# Reading a nanobody interface, mutation by mutation

The target is a DUF2384 domain-containing protein from Stenotrophomonas.

Target sequence: MHESERNQPDDLEEGGIRIFQRIAEAWSLGKDEQRQMLALPELPQTADDAQWLIDDLVLMRIGYIISIYRMLHTIFRSPQQANSWIRRKNAAAMFGGEPAIKLMCTGDIEILEAVRNHLDAQMR

Starting nanobody, numbered sequentially along its chain: DVQLVESGGGLVQAGGSLGLSCAASGTTFSSFGFGWYRQAPGKQREMVATSFSGGRIDYADSAKGRFTISRDNAKNTVYLQMNSLKPEDTAVYYCNYLGKNSRGELTHYWGQGTQVTVSS

Predicted complex (target, then binder):
Amino acid sequence: MHESERNQPDDLEEGGIRIFQRIAEAWSLGKDEQRQMLALPELPQTADDAQWLIDDLVLMRIGYIISIYRMLHTIFRSPQQANSWIRRKNAAAMFGGEPAIKLMCTGDIEILEAVRNHLDAQMR
Amino acid sequence: DVQLVESGGGLVQAGGSLGLSCAASGTTFSSFGFGWYRQAPGKQREMVATSFSGGRIDYADSAKGRFTISRDNAKNTVYLQMNSLKPEDTAVYYCNYLGKNSRGELTHYWGQGTQVTVSS
Repeated sequence: MHESERNQPDDLEEGGIRIFQRIAEAWSLGKDEQRQMLALPELPQTADDAQWLIDDLVLMRIGYIISIYRMLHTIFRSPQQANSWIRRKNAAAMFGGEPAIKLMCTGDIEILEAVRNHLDAQMR
Repeated sequence: DVQLVESGGGLVQAGGSLGLSCAASGTTFSSFGFGWYRQAPGKQREMVATSFSGGRIDYADSAKGRFTISRDNAKNTVYLQMNSLKPEDTAVYYCNYLGKNSRGELTHYWGQGTQVTVSS
């Protein structure tokens, strides 16, 4: 991708949602879970929808979700272990014995950041 | 540090109602979520209701239609209205707050609990 093309909002938003959709498939997210994780009332169906629906805050959410996905695939040796993590019960203090997906589906950017930071601490 | 104080527990007959409240004190910070959990003797603590920033509310199946969680952000207080109580609702009820600790790490804070006893 040329540097001049990455400054066009349509390419960034469309590219971000495509990557998110691949992650959603890997995590077996239902449509409601996808909307909740992005804090969207509806999922974009077209590039025009993406332009309209995907603002800077949604892009920030996508960015954290991509980071979480990549960190999981660094921490865990198998794709199955990495992709199932968000649904496994988790005793860590931030999760309170519940799966990470419960917090991630609030769509709160600071919560997504906290999940990313939790995983980053495990990589050190 | 955050301090949570539950109140409103007690003895009530089956079919009755009880309102719980939970005040957060100690420090003021943004709320990411509040919840009510319960633990019956010999059982694991279980979620009853949670309320997150952004308005999402989750109820346990056993609580749906009978319990209502609400909050007053100005008072930093969470409420649980429990109607149509059953003996199996007997438990210690814990208030829960999701917030950042002094190191900026997200964590769950727990109250000391309030006893709810439902007699048949």

All structures and binding outcomes here are computational predictions, and none has been measured.

## Mutant 1: Arg56→Tyr

Problem: Arg56, in the binder's CDR2, hydrogen-bonds to target Gln36 and the backbone of target Cys105. Does Arg56→Tyr weaken the interaction?

Solution: Yes, the predicted interaction weakens. Tyrosine rests against target Thr106 but loses the hydrogen bonds, probably because a rigid ring cannot place a donor where the flexible arginine does. The starting nanobody remains the parent sequence, the best design so far and the basis for the next mutant.

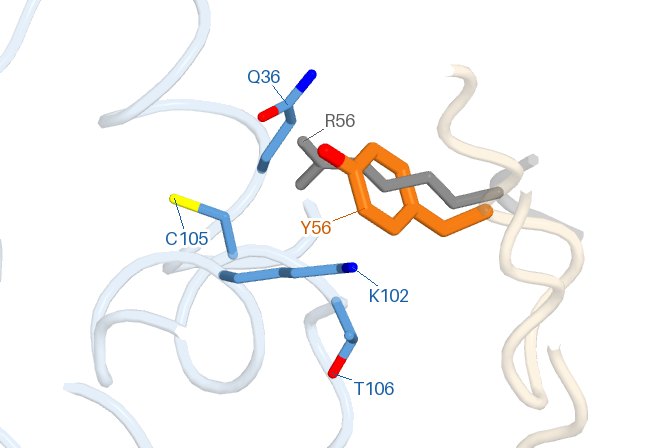
Arg56→Tyr, with the old side chain in gray, the new one in orange, and target Gln36, Lys102, Cys105 and Thr106 in blue. Throughout, dashed lines are the polar contacts of just the one model drawn; the discussion ignores those that don't recur across predictions.

## Mutant 2: Ser53→Arg/Lys100→Arg/His108→Phe

Problem: In CDR2, Ser53 hydrogen-bonds to target Asp108. In CDR3, Lys100 forms a salt bridge with target Glu110, while His108 lies against target Met94, Phe95 and Gly96 and hydrogen-bonds to the backbones of Ala93 and Met94. Judge Ser53→Arg/Lys100→Arg/His108→Phe: does binding drop?

Solution: No, predicted binding climbs, and this becomes the parent sequence. Arg53 forms salt bridges with target Asp108 and Glu110, and Arg100 keeps the bridge to Glu110. Phe108 retains the packing and the backbone bond to Ala93, losing the hydrogen bond to Met94. Added positive charge plausibly suits the acidic patch, though no single mutation can be credited.

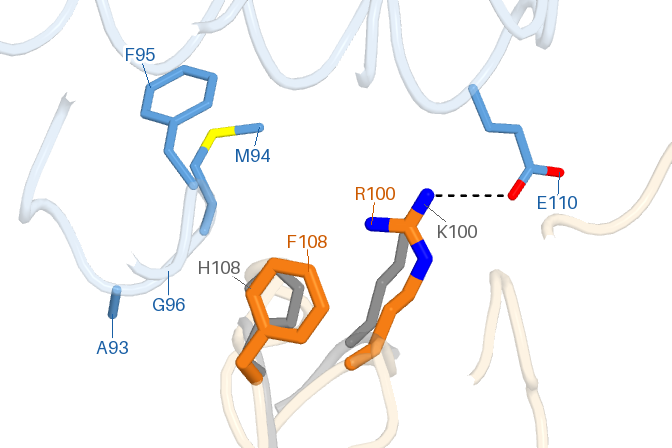
His108→Phe and Lys100→Arg with target Ala93, Met94, Phe95, Gly96 and Glu110.

## Mutant 3: Ser30→Gly

Problem: Ser30, in CDR1, has no lasting contact with the target. Does Ser30→Gly push affinity up or down?

Solution: Neither direction, it seems from the prediction. Glycine makes no stable contact either, suggesting that the serine side chain contributes little. The mutation is not kept.

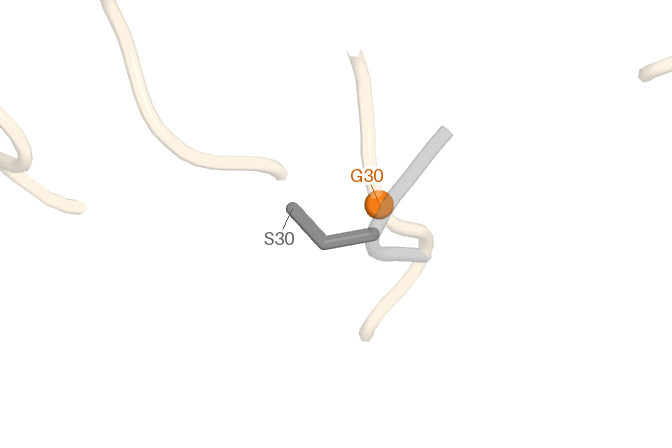
Ser30→Gly, with no target residue close enough to draw.

## Mutant 4: Phe52→Gln

Problem: Phe52, in CDR2, sits against Lys102, Leu103 and Thr106 on a target helix. Is it true that Phe52→Gln would leave binding unaffected?

Solution: No, predicted binding drops sharply, and the complex cannot be modelled reliably. The ring probably covers nonpolar parts of those side chains, a job that a polar amide does poorly. Phe52 stays.

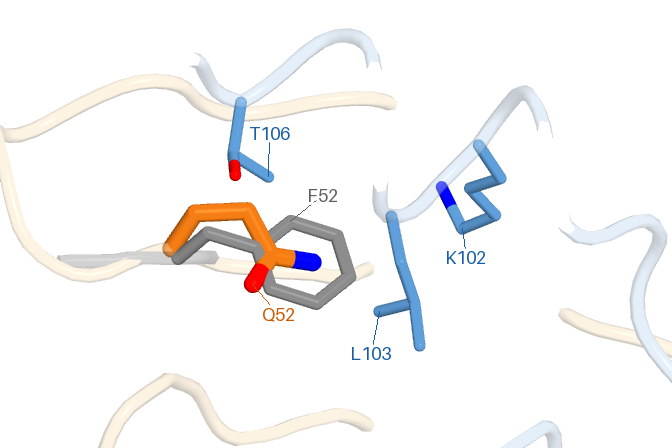
Phe52→Gln with target Lys102, Leu103 and Thr106.

## Mutant 5: Phe108→Leu

Problem: Binder Phe108 touches the target loop at Met94, Phe95 and Gly96, and its backbone pairs with that of target Ala93. Does Phe108→Leu weaken the interaction?

Solution: No, the modelled interaction tightens, and Leu108 joins the parent sequence. The backbone bond survives while the packing narrows to Met94. The contacts alone do not explain the gain, but leucine may fit this loop more comfortably than a ring.

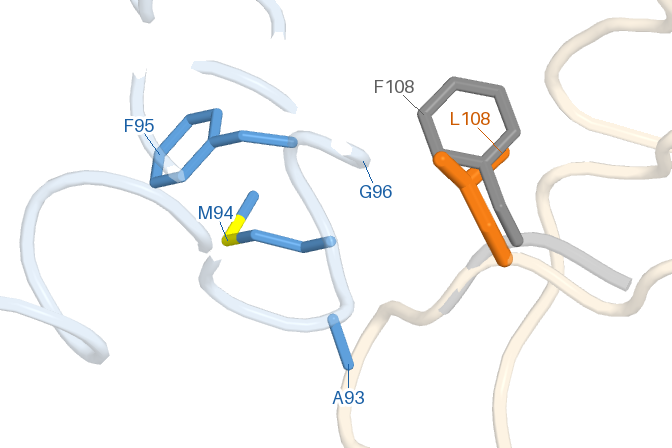
Phe108→Leu with target Ala93, Met94, Phe95 and Gly96.

## Mutant 6: Thr107→Glu

Problem: Thr107, in CDR3, only grazes target Ala93 and Met94. Judge Thr107→Glu: does binding drop?

Solution: Yes, predicted binding drops steeply. Glutamate finds no stable partner, the binder shifts, and its Arg56 loses the hydrogen bond to target Gln36 and the packing against Cys105. An unpaired charge near the interface may be costly enough to disturb distant contacts. Thr107 stays.

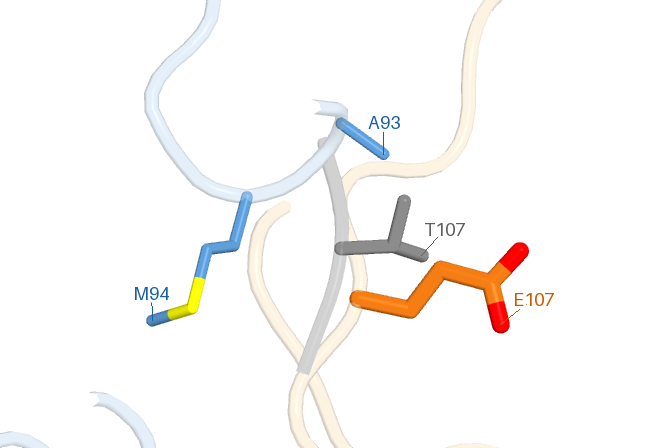
Thr107→Glu with target Ala93 and Met94.

## Mutant 7: Leu108→His

Problem: Binder Leu108 leans on target Met94 and shares a backbone hydrogen bond with target Ala93. Does Leu108→His, which restores the starting residue, push affinity up or down?

Solution: Down, and by a large predicted margin. Histidine regains its original contacts, including the bond to the Met94 backbone. However, binder Thr50 and Phe52 lose their packing against target Lys102, as does binder Leu106 against target Ile111. Accommodating histidine seems to compromise the fit elsewhere. Leu108 stays.

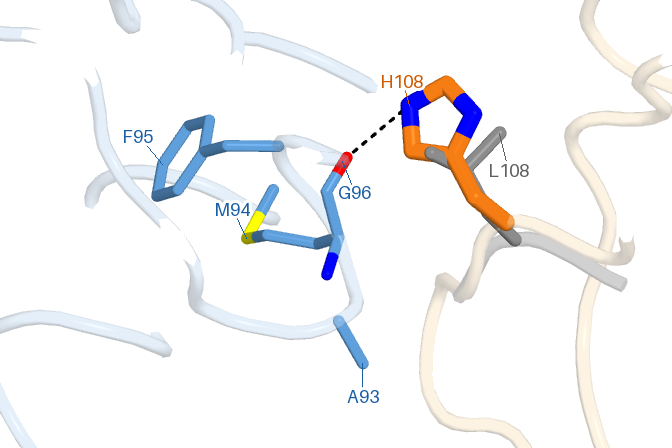
Leu108→His with target Ala93, Met94, Phe95 and Gly96.

## Mutant 8: Leu108→Asp

Problem: The parent sequence still holds target Ala93 and Met94 through Leu108. Is it true that Leu108→Asp would leave binding unaffected?

Solution: No, computed binding falls a long way. Aspartate makes no lasting contact and the binder moves, breaking the links from its framework Tyr37 to target Glu98, from Arg53 to target Glu110 and from Arg56 to target Gln36. A short, charged side chain is probably a poor partner for methionine. The parent sequence is unchanged.

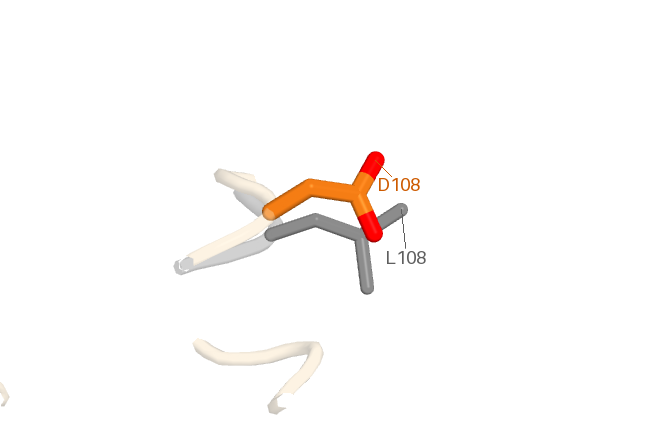
Leu108→Asp, with the old binder laid onto the new pose and no target residue near enough to draw.

## Mutant 9: Phe52→Gln/Arg53→Asn/Arg56→Gln

Problem: In CDR2, Phe52 covers target Lys102, Leu103 and Thr106, Arg53 pairs with target Asp108 and Glu110, and Arg56 engages target Gln36 and Cys105. Does Phe52→Gln/Arg53→Asn/Arg56→Gln weaken the interaction?

Solution: Yes, the predicted interaction weakens greatly, and no trustworthy binding arrangement emerges. Phe52→Gln is very damaging alone and could account for this, so the cost of replacing the arginines is unclear. None of these mutations is kept.

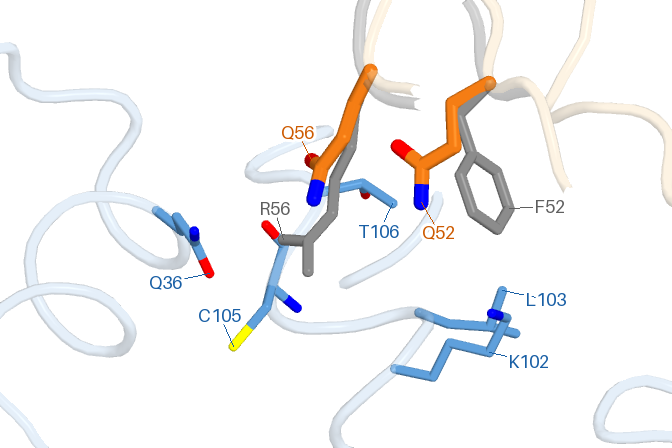
Phe52→Gln and Arg56→Gln, laid onto the parent's pose, with target Gln36, Lys102, Leu103, Cys105 and Thr106.

## Mutant 10: Thr50→Gln

Problem: Thr50, in CDR2, touches target Lys102 and hydrogen-bonds to it. Judge Thr50→Gln: does binding drop?

Solution: Yes, expected binding drops heavily, and the binder's placement becomes uncertain. Glutamine can also form hydrogen bonds, so its extra length or its lack of threonine's branched shape may be the trouble. Thr50 stays.

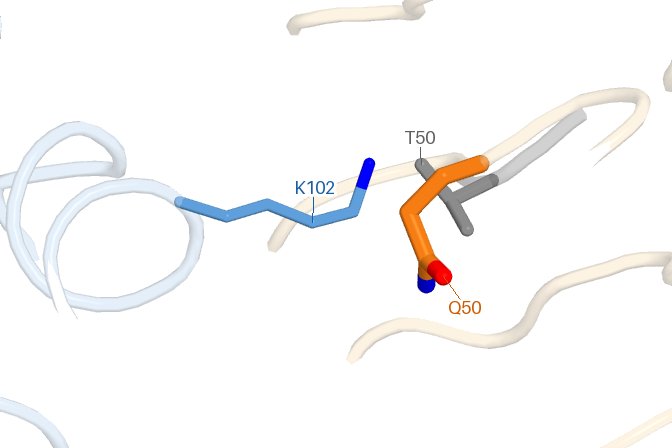
Thr50→Gln, laid onto the parent's pose, with target Lys102.

## Mutant 11: Phe52→His

Problem: Binder Phe52 lies across target Lys102, Leu103 and Thr106. Does Phe52→His push affinity up or down?

Solution: Far down in the prediction, with no dependable model of the complex. Histidine is aromatic, but smaller and more polar. Together with the glutamine result, this suggests that the site needs a broad hydrophobic surface. Phe52 is retained.

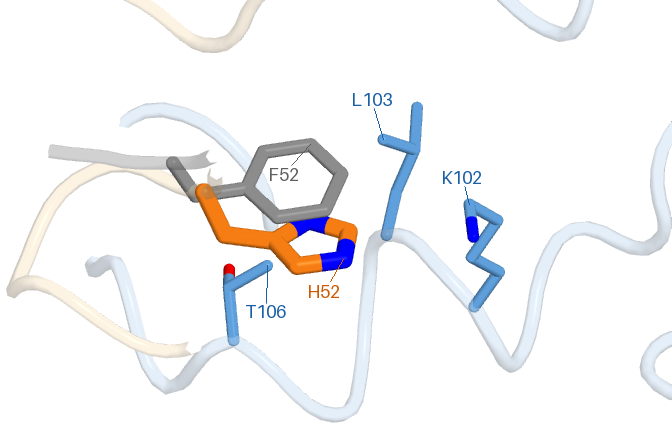
Phe52→His, laid onto the parent's pose, with target Lys102, Leu103 and Thr106.

## Mutant 12: Arg53→Pro/Thr107→Ile/Leu108→Lys

Problem: Binder Arg53 bridges to target Asp108 and Glu110, while binder Thr107 brushes target Ala93 and Met94 and Leu108 engages them directly. Is it true that Arg53→Pro/Thr107→Ile/Leu108→Lys would leave binding unaffected?

Solution: No, predicted binding drops severely, leaving no credible arrangement from which to read contacts. Proline cannot form salt bridges and may distort CDR2, while lysine brings charge to a nonpolar contact. Their effects cannot be separated from each other or from isoleucine's. The parent sequence stands.

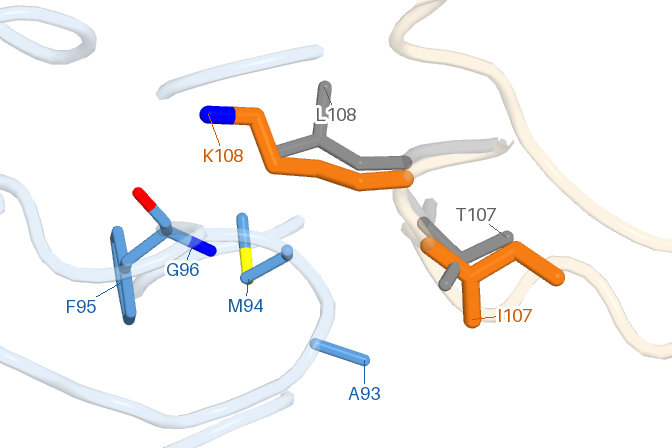
Leu108→Lys and Thr107→Ile, laid onto the parent's pose, with target Ala93, Met94, Phe95 and Gly96.

## Mutant 13: Phe29→Ser

Problem: Phe29, in CDR1, makes no persistent contact with the target. Does Phe29→Ser weaken the interaction?

Solution: No, the predicted interaction tightens, and Ser29 enters the parent sequence. Serine has no stable target partner either, so contacts do not explain the result. An indirect effect on the shape of CDR1 is possible.

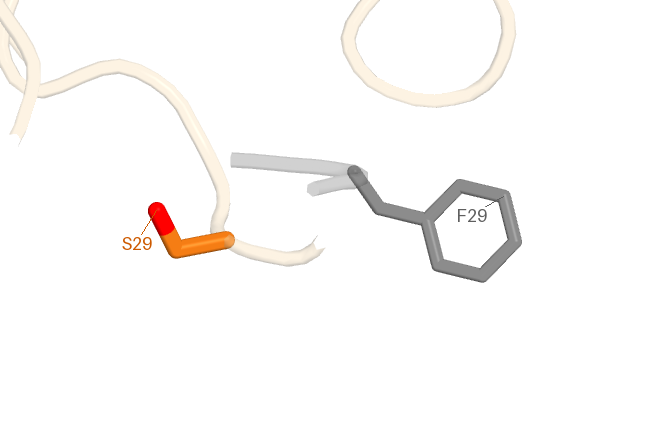
Phe29→Ser, with the old binder laid onto the new pose and no target residue near enough to draw.

## Mutant 14: Arg53→Tyr/Leu106→Arg/Leu108→Val

Problem: Binder Arg53 pairs with target Asp108 and Glu110. In CDR3, Leu106 nestles against target Met94, Ile111 and Ala114, and Leu108 now contacts target Ala93, Met94 and Phe95. Judge Arg53→Tyr/Leu106→Arg/Leu108→Val: does binding drop?

Solution: Yes, computed binding drops sharply, and the binder cannot be placed with confidence. Removing charge from beside the acidic patch, adding it to a hydrophobic one and shortening Leu108 could each contribute. None is carried forward.

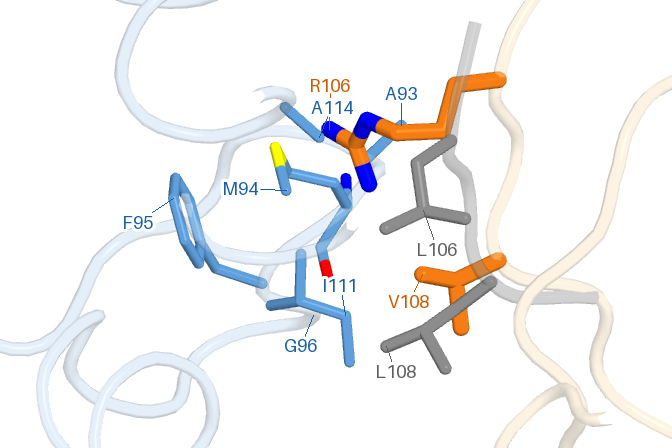
Leu106→Arg and Leu108→Val, laid onto the parent's pose, with target Ala93, Met94, Phe95, Gly96, Ile111 and Ala114.

## Mutant 15: Phe32→Glu

Problem: Phe32, in CDR1, rests against target Glu110 and Ile111. Does Phe32→Glu push affinity up or down?

Solution: Down, with a large predicted loss and no reliable bound structure. Glutamate probably sacrifices the packing against Ile111 and may also be repelled by target Asp108 and Glu110. Phe32 stays.

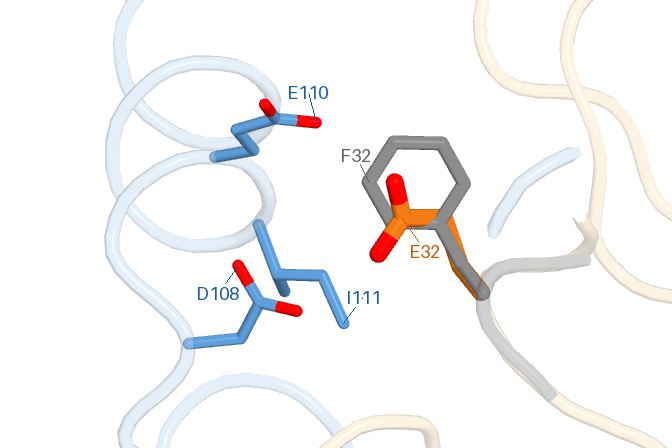
Phe32→Glu with target Asp108, Glu110 and Ile111.

## Mutant 16: Phe32→Asn

Problem: Binder Phe32 still contacts target Glu110 and Ile111. Is it true that the uncharged replacement Phe32→Asn would leave binding unaffected?

Solution: No, predicted binding again falls steeply, and the geometry of the complex is uncertain. Repulsion cannot explain a neutral residue's effect, so loss of the large hydrophobic ring is the likelier cause shared with glutamate. The mutation is not kept.

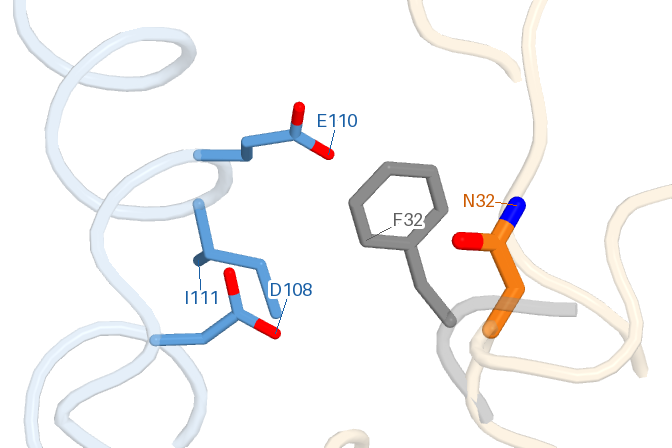
Phe32→Asn, laid onto the parent's pose, with target Asp108, Glu110 and Ile111.

## What this target wants from a binder

The best design carries Phe29→Ser/Ser53→Arg/Lys100→Arg/His108→Leu. It is predicted to bind far better than the starting nanobody, and its interface is modelled with confidence.

Final sequence: DVQLVESGGGLVQAGGSLGLSCAASGTTSSSFGFGWYRQAPGKQREMVATSFRGGRIDYADSAKGRFTISRDNAKNTVYLQMNSLKPEDTAVYYCNYLGRNSRGELTLYWGQGTQVTVSS

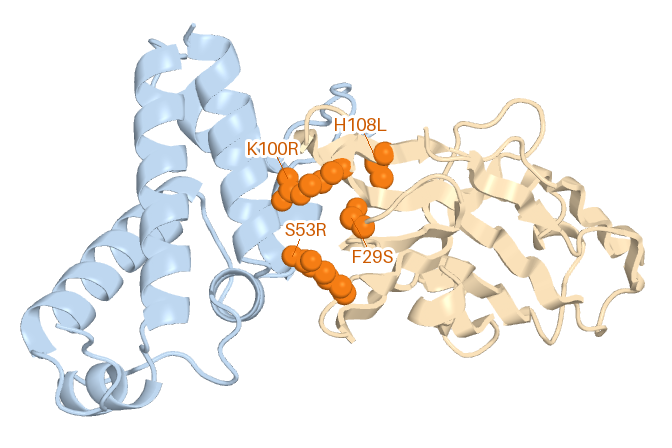
The final complex, with the target in pale blue, the binder in pale orange and side chains that differ from the start as orange spheres.

The predictions favor hydrophobic anchors on the binder: Phe32 against target Glu110 and Ile111, Phe52 against target Lys102, Leu103 and Thr106, and Leu108 against target Met94 and Phe95, with its backbone bonded to Ala93. Leucine there outperforms phenylalanine, histidine and aspartate. Binder Leu106 covers target Met94, Ile111 and Ala114, though it is never mutated alone.

Around these anchors, the favored design presents Arg53 and Arg100 to the target's acidic Asp108 and Glu110 patch, although their individual contributions are unknown. It keeps the long hydrogen-bond donor Arg56 for target Gln36 and Cys105, and the compact Thr50 beside target Lys102. Framework Tyr37 and Arg45 add hydrogen bonds to target Glu98 and the Gly96 backbone, respectively.

On the binder, the predictions argue against polar replacements for Phe32 or Phe52, acidic residues at 107 or 108, glutamine at 50 and tyrosine at 56. They also prefer serine to phenylalanine at 29, so positions without steady target contacts deserve attention too.